# Designing a nanobody against an AMP-binding enzyme

An aspartate on a strand of the target sits within a cluster of hydrogen bonds from the starting nanobody's CDR2 loop. The target is an AMP-binding enzyme from Pseudomonadota, and the sequence used may be just one domain of it. All structures and binding effects described here are predicted by computation, with no experimental measurements behind them.

Target sequence: IGRPISNTRIYILDGHGSPVPIGARGEIYIGGAGVARGYLNRPDLTAERFVKDPFNDAPDARMYRTGDLGRWRADGTIEFLGRNDFQVKIRGFRIELGEIEARLAAHPFVRDVVVMAREDAAGDKRLVAYYTAREDAGETAPGAEGLRAHIVAALPDYMAPSAFVCLDRLPLTPNGKLDRKALPAPDDADYA

Starting nanobody: DVQLVESGGGLVQPGGSLRLSCAASGDTFNIFLMGWYRQAPGKQRELVATISYYGNTLYADSVKGRFTISRDNAKNTVYLQMNSLRPEDTAVYYCNAFKAIAPYEVKEYWGQGTLVTVSS

The two are predicted to dock like this:
Amino acid sequence: IGRPISNTRIYILDGHGSPVPIGARGEIYIGGAGVARGYLNRPDLTAERFVKDPFNDAPDARMYRTGDLGRWRADGTIEFLGRNDFQVKIRGFRIELGEIEARLAAHPFVRDVVVMAREDAAGDKRLVAYYTAREDAGETAPGAEGLRAHIVAALPDYMAPSAFVCLDRLPLTPNGKLDRKALPAPDDADYA
Amino acid sequence: DVQLVESGGGLVQPGGSLRLSCAASGDTFNIFLMGWYRQAPGKQRELVATISYYGNTLYADSVKGRFTISRDNAKNTVYLQMNSLRPEDTAVYYCNAFKAIAPYEVKEYWGQGTLVTVSS
Repeated sequence: IGRPISNTRIYILDGHGSPVPIGARGEIYIGGAGVARGYLNRPDLTAERFVKDPFNDAPDARMYRTGDLGRWRADGTIEFLGRNDFQVKIRGFRIELGEIEARLAAHPFVRDVVVMAREDAAGDKRLVAYYTAREDAGETAPGAEGLRAHIVAALPDYMAPSAFVCLDRLPLTPNGKLDRKALPAPDDADYA
Repeated sequence: DVQLVESGGGLVQPGGSLRLSCAASGDTFNIFLMGWYRQAPGKQRELVATISYYGNTLYADSVKGRFTISRDNAKNTVYLQMNSLRPEDTAVYYCNAFKAIAPYEVKEYWGQGTLVTVSS
């Protein structure tokens, strides 16, 4: 007997849904026969966890987003990198923080960037971008309003951070990872 | 190769509880998703719950609030705590695991199953 269709596949995708190259961070998805088995018996499942599989030409193919981050090693194995904390829900919108980070990183003034959701004094979640400046940019700092304009030129308004904090460097833990709890709260000058 | 061994099944009264365990052994490197399925007599195998390497879970609606999946990566073991059991939960429960073996390539593994009987 031939092997059943073993078209169960694993993908590591960026925030745009594109496969990442070896060494680049992305979210781990599973598609194909194993996902179909779970999905076909669960028409009540939301599209939030089972999304269209654009890499599979079978009709109604779905892939399951695991919510874990990883990267391919050169030998074809996966390095597991933690939970995907890149998605937040603000005013009913599910927001991929990596899309905002990618757009800001394209700005000539911006070298490093991280975006996170923070609660303000009223308890509302707001997006805050933390960035470092490129030394070779050759122009004056754009300010929060300039960075916001850069964002909304390519992304919907609801994805634009409320505040943009320029740092000399992103804070790191002793292990060399971003220290999110060391990131300062924005002050009045950081708001757009 | 990976072997999955379920345990913890048995006979329980309605409203009772059971805890299933599934230990993975062998070449467990890069197992990224584990889960539980069940199959009642004469029915198709159905998803009960899944859990990712870092603990992201998904549950079938029929078990939400009653069942809890958890995972101990150091022991390569997944658990299913089943509370408020009903006769319709009677089934053979199978452990399942997915292992990444190369870019885009996955191996899928199944245990032999453990019987849960909820007597009315």

Residues are numbered sequentially along each chain, without an antibody numbering scheme. The aspartate is the target's D68. Nearby, the nanobody's CDR1 rests on a hydrophobic patch that includes target I10, I30 and F80, while CDR3 runs along target T8 to Y11. Every mutation is in the nanobody, and each variant is compared with the parent, the best design up to that point.

## 1. Y54G/Y104R

What happens when a CDR2 tyrosine becomes glycine and a CDR3 tyrosine becomes arginine? Predicted affinity is lower, so the parent stays.

Y54 lies across target D68 and F80 through R83 and hydrogen-bonds to the F80 backbone. Glycine keeps only the backbone bond to D68. R104 retains the backbone pairing with target I10 but leans on W72 instead of Y11. The whole pose also shifts, and the loss cannot be assigned to either mutation alone.

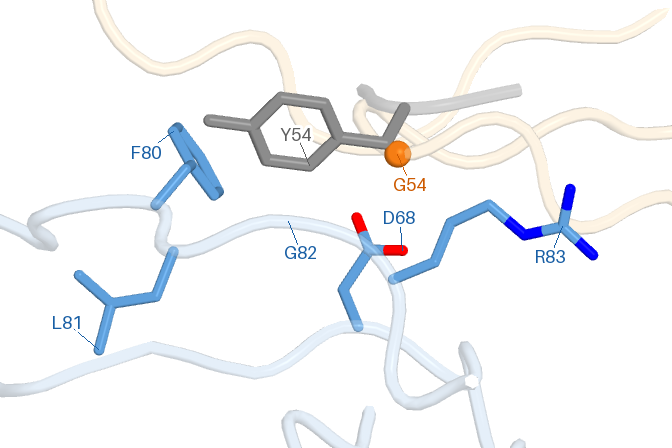
Y54G beside target D68 and F80 to R83, with the old side chain in gray, the new one in orange and target residues in blue. These views use one predicted model apiece and draw its polar contacts as dashes; the text follows the consensus of the predictions, so the two can differ.

## 2. Y54V

Can valine stand in for the CDR2 tyrosine? Y54V scores below the parent and is set aside.

Valine still touches target D68, G82 and R83 and keeps the backbone bond to D68. It gives up the packing on F80 and L81, along with the hydrogen bond to the F80 backbone. A short, branched side chain may cover this surface too poorly.

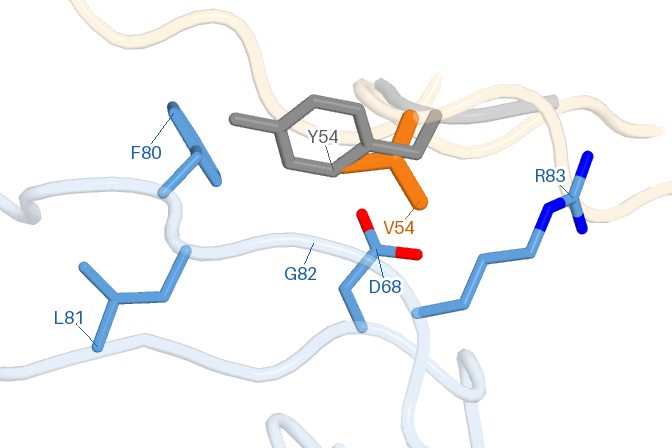
Y54V with target D68, F80, L81, G82 and R83.

## 3. A102S

How does adding a hydroxyl in CDR3 play out? A102S brings a predicted loss and is not kept.

Alanine and serine both only graze target I10, W72 and G76. Elsewhere, new contacts form with target P4, I5 and R49, but nanobody Y104 loses its backbone hydrogen bond to target I10. The serine may disturb how the loop sits, though its own contacts offer no explanation.

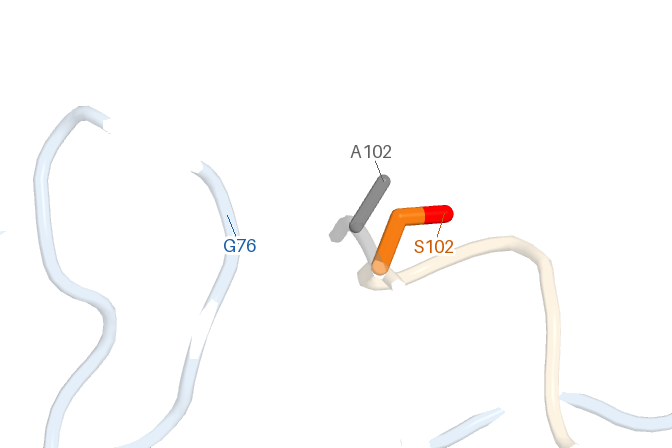
A102S near target G76.

## 4. Y104T

What about threonine in place of the CDR3 tyrosine? With Y104T, predicted affinity is lower, and the tyrosine stays.

The backbone pairing with target I10 survives, but the packing against target Y11 disappears. Arginine at this position also lost Y11, which suggests that the contact between the two aromatic side chains is worth having.

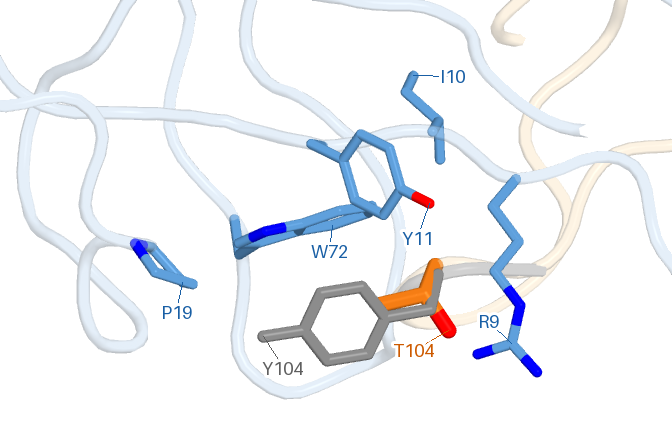
Y104T with target R9, I10, Y11, P19 and W72.

## 5. F29S

What follows when a CDR1 phenylalanine shrinks to serine? F29S gives a predicted gain and becomes the parent.

F29 packs on target T77, whereas serine makes no lasting contact with the target. The neighboring nanobody residue, N30, now packs on T77 instead. One reading is that a bulky ring is a poor partner for this small, partly polar residue, and that removing it lets the loop settle.

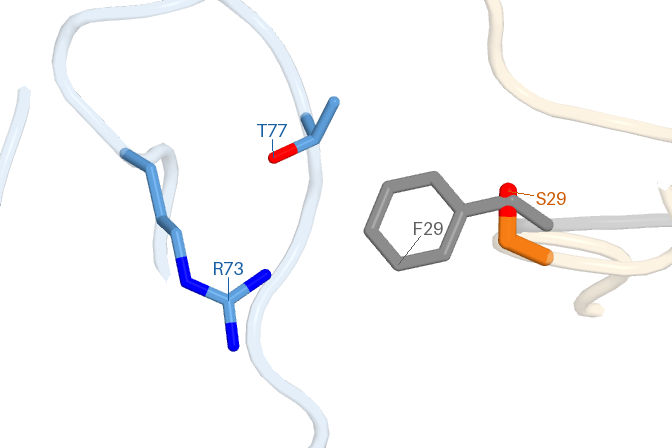
F29S near target R73 and T77.

## 6. N30Q/Y54M

How does the design fare with glutamine in CDR1 and methionine in CDR2? N30Q/Y54M scores above the parent, and both mutations are carried forward.

Q30, longer than asparagine by a methylene, keeps the hydrogen bond to the target's I78 backbone and packs on I78 as well as T77. M54 holds on to D68 and G82 but lacks the tyrosine's wider packing and its bonds to the F80 and G82 backbone. Nanobody N56 picks up packing on target R83, while F32 loses target I28. The better reach of Q30 could be helping, but neither mutation can be credited separately.

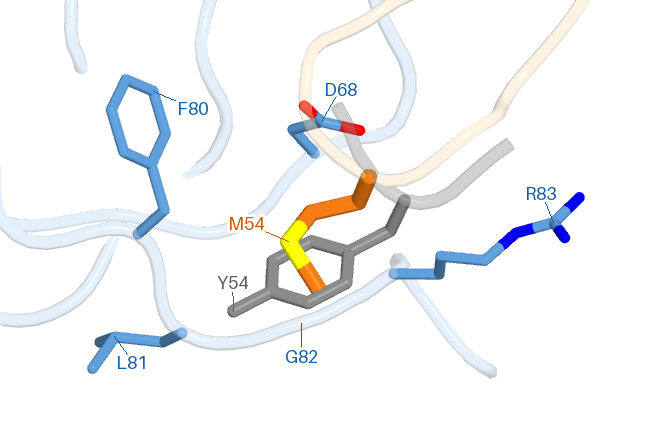
Y54M with target D68, F80, L81, G82 and R83.

## 7. P103I

What does exchanging the CDR3 proline for isoleucine do? P103I leaves predicted affinity about the same, and the parent stands.

Isoleucine packs on target W72 and G76, as proline does, and extends to I22. Either nonpolar side chain seems to suit this spot, and the extra contact brings no evident benefit.

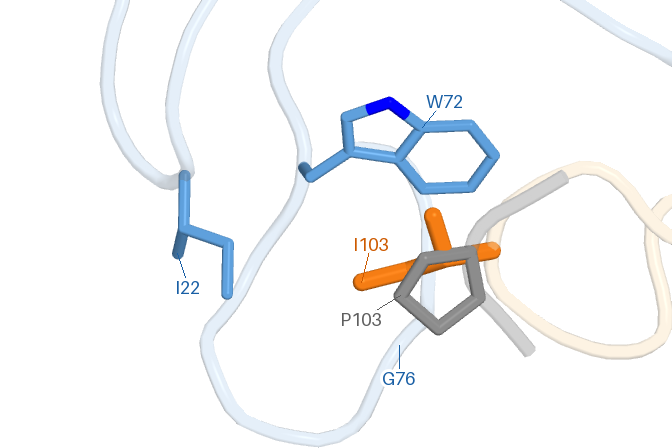
P103I with target I22, W72 and G76.

## 8. S52V

What if a CDR2 serine becomes valine? S52V causes a large predicted loss and is discarded.

The serine hydroxyl hydrogen-bonds to target D68. Valine cannot make that bond, and it would put a branched hydrocarbon beside a carboxylate that needs polar partners. This is a likely cause, but it remains an inference because the variant cannot be placed reliably on the target.

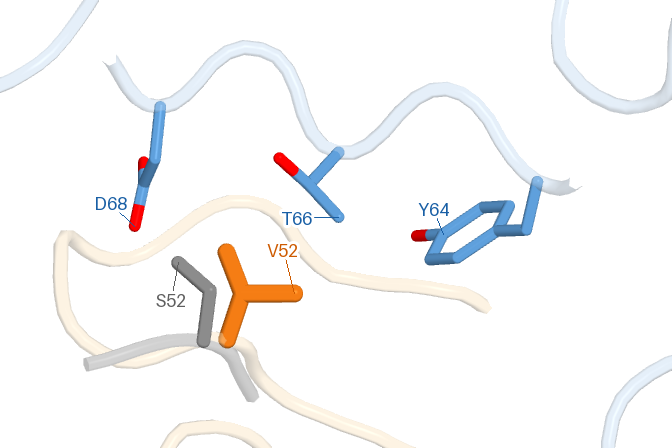
S52V with target Y64, T66 and D68.

## 9. P103I/V106A

How does the CDR3 isoleucine combine with alanine further along the loop? P103I/V106A scores level with the parent and is not adopted.

I103 again reaches target I22 alongside W72 and G76. A106 keeps valine's packing on target T8 and I10 but drops R9, and its backbone bonds to the T8 backbone instead of to S6. The loop appears able to accommodate this rearrangement.

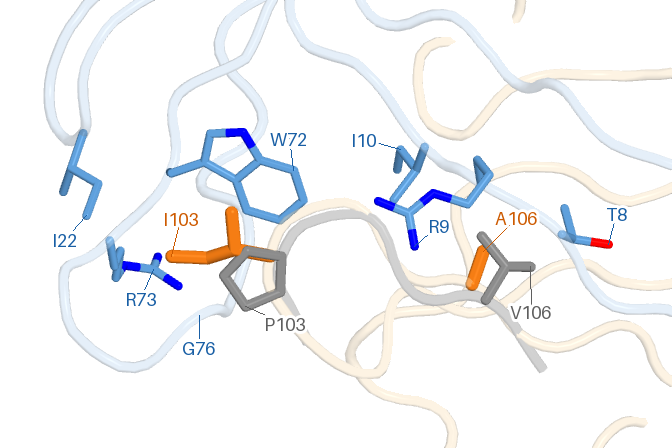
P103I/V106A with target T8, R9, I10, I22, W72 and G76.

## 10. M54G/P103R

Where do glycine in CDR2 and arginine in CDR3 leave the design? M54G/P103R has lower predicted affinity, so the parent remains.

G54 keeps its backbone bond to target D68 but no longer packs on D68 or G82. R103 stays on target W72, leaves G76 and hydrogen-bonds to the V20 backbone. Framework W110 also loses target R37. Both variants with G54 have lost ground, which fits a need for a side chain there, although each carries a second mutation.

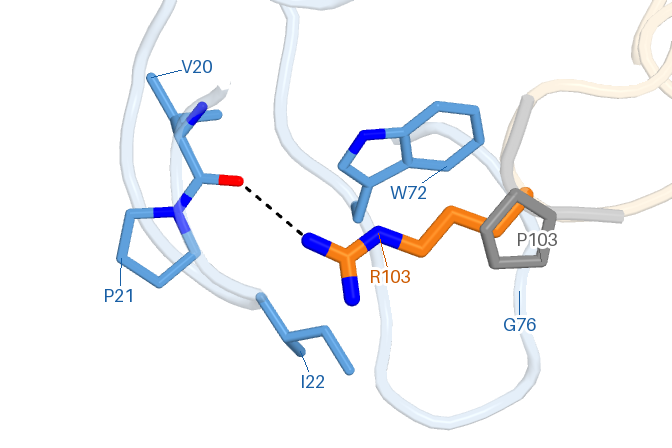
P103R with target V20, P21, I22, W72 and G76.

## 11. M54F

What comes of putting an aromatic ring back in CDR2? M54F yields no clear predicted gain or loss, and methionine stays.

Phenylalanine restores packing on target F80, L81 and R83. Nanobody L33 gains target I30, while N56 loses its packing on R83. Since the ring touches more than methionine and fares no better, the extent of contact alone does not explain what this position prefers.

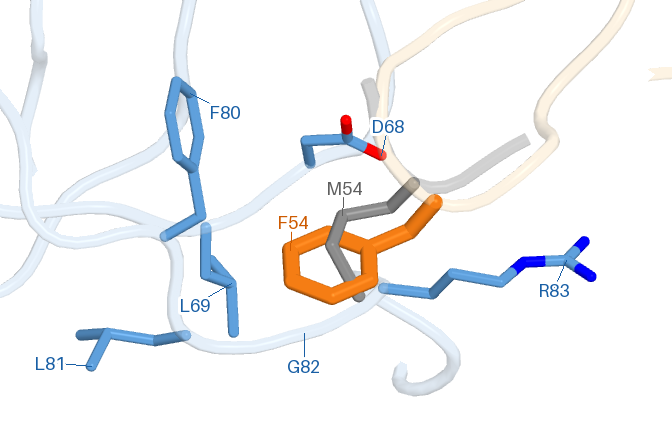
M54F with target D68 and F80 to R83.

## 12. M54F/V106A

What happens when that phenylalanine is paired with the CDR3 alanine? Predicted affinity for M54F/V106A is essentially unchanged, and neither mutation is kept.

F54 again covers target D68 and F80 through R83. A106 again lets go of target R9 and moves its backbone bond from S6 to T8. The mutations lie in different loops and show no sign of reinforcing each other.

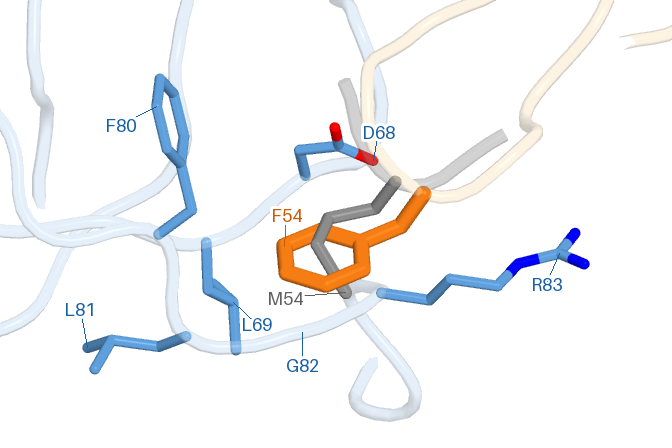
M54F with target D68, L69 and F80 to R83.

## 13. F32V

What is the effect of valine in place of the remaining CDR1 phenylalanine? F32V scores about even with the parent, which is retained.

Valine meets the same hydrophobic target residues: I10, I30 and F80. Nanobody L33 gains target I30, while A100 loses I78 and P103 loses W72. The patch apparently accepts a smaller nonpolar side chain, with some adjustment around it.

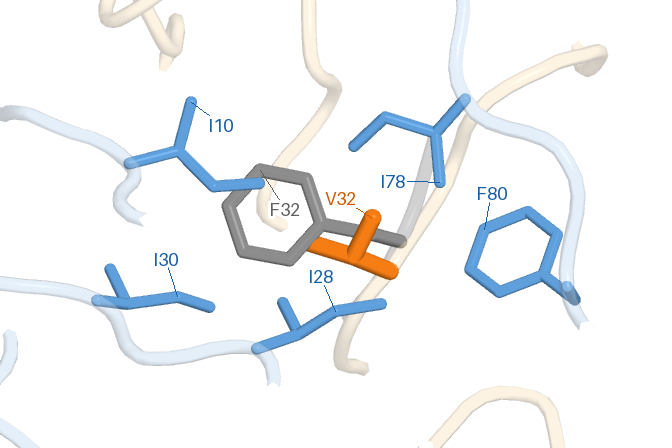
F32V with target I10, I28, I30, I78 and F80.

## 14. V106A

How does the CDR3 alanine behave on its own? V106A makes little difference to predicted affinity, and valine stays.

As in the paired variants, alanine packs on target T8 and I10, loses R9, and trades the bond to S6 for a backbone pairing with T8. That pairing may offset the lost packing, or valine's extra bulk may simply add little.

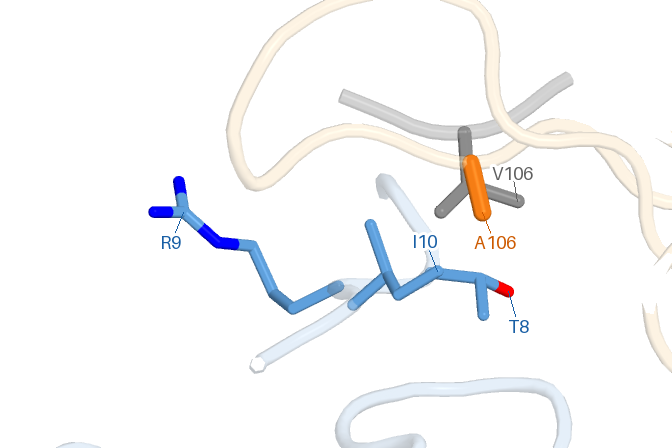
V106A with target T8, R9 and I10.

## 15. Y53F

What changes when the CDR2 tyrosine at 53 becomes phenylalanine? Y53F scores on a par with the parent and does not replace it.

Both residues pack on target F80 and bond to D68 through the backbone. The tyrosine hydroxyl has no hydrogen-bond partner on the target, which probably explains why it can go.

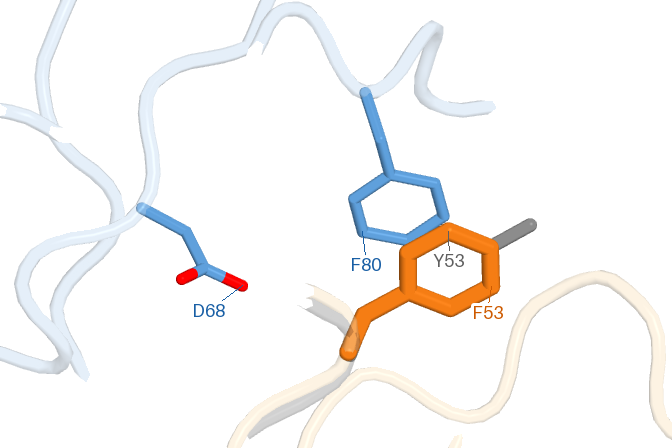
Y53F with target D68 and F80.

## 16. T50A/Y59G

What results from trimming two CDR2 side chains together? With T50A/Y59G, predicted affinity holds roughly steady, and the parent is unchanged.

Alanine removes the hydrogen bond from T50 to target Y64. Y59 has no persistent target contact, and glycine only brushes L45. Framework W110 loses target R37 as well. The bond to Y64 looks dispensable in this combination, though compensation between the mutations cannot be excluded.

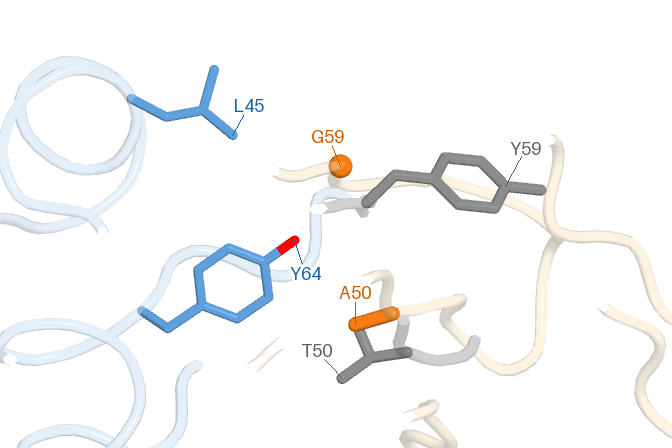
T50A/Y59G with target L45 and Y64.

## 17. Y53K

How does a positive charge at position 53 fare? Y53K shows neither a clear predicted gain nor a loss, so it is not taken up.

Lysine keeps the backbone bond to target D68 and packs on F80, presumably through the hydrocarbon part of its side chain. It forms no salt bridge with D68. Tyrosine, phenylalanine and lysine all appear to supply what this position needs.

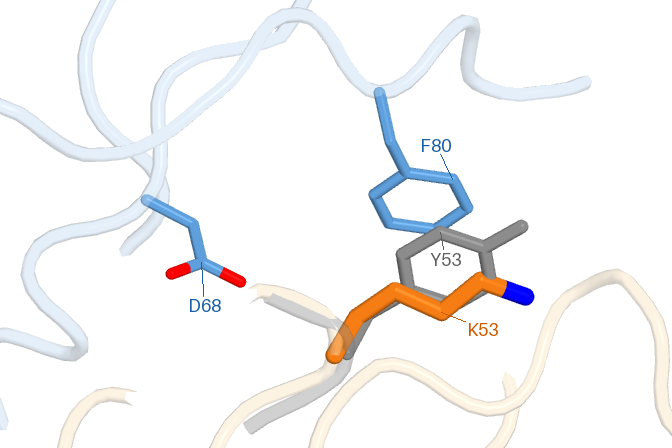
Y53K with target D68 and F80.

## The resulting design

The best design overall is F29S/N30Q/Y54M, reached in variant 6. Its predicted affinity is higher than that of the starting nanobody, and its interface is modelled with moderate confidence.

Final nanobody: DVQLVESGGGLVQPGGSLRLSCAASGDTSQIFLMGWYRQAPGKQRELVATISYMGNTLYADSVKGRFTISRDNAKNTVYLQMNSLRPEDTAVYYCNAFKAIAPYEVKEYWGQGTLVTVSS

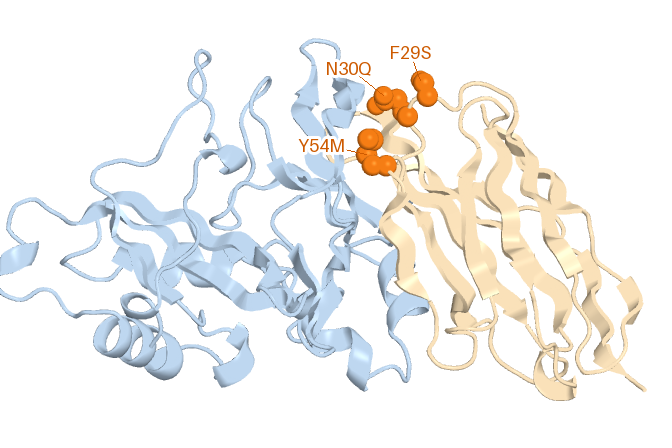
The final complex, with the target in pale blue, the nanobody in pale orange and side chains that differ from the start as orange spheres.

## What this target wants from a binder

The predictions favor polar partners around target D68. Nanobody S52, N56 and the backbone at 53 and 54 provide them, and replacing S52 with valine causes the largest predicted loss. Position 53 accepts aromatic or long side chains that can rest on target F80. At 54, methionine and phenylalanine perform alike, while valine and the glycine-containing variants do worse than their parents.

In CDR1, the predictions favor serine over phenylalanine at 29. Glutamine at 30 fits against target T77 and I78, although its benefit is seen only together with M54. Position 32 can meet the hydrophobic patch with either phenylalanine or valine.

In CDR3, they favor keeping alanine at 102 and tyrosine at 104, with its backbone paired to target I10 and its ring on Y11. Proline or isoleucine serves at 103, and valine or alanine at 106. Nanobody L58 on target F50 and Y64, F98 on T8, I30 and G34, and the salt bridge from E108 to target R37 also contribute contacts, but their preferences are untested.

The changes to avoid, on these predictions, are valine at 52, a short or absent side chain at 54, serine at 102 and loss of the ring at 104. Arginine at 103 is suspect too, though it appears only alongside another mutation.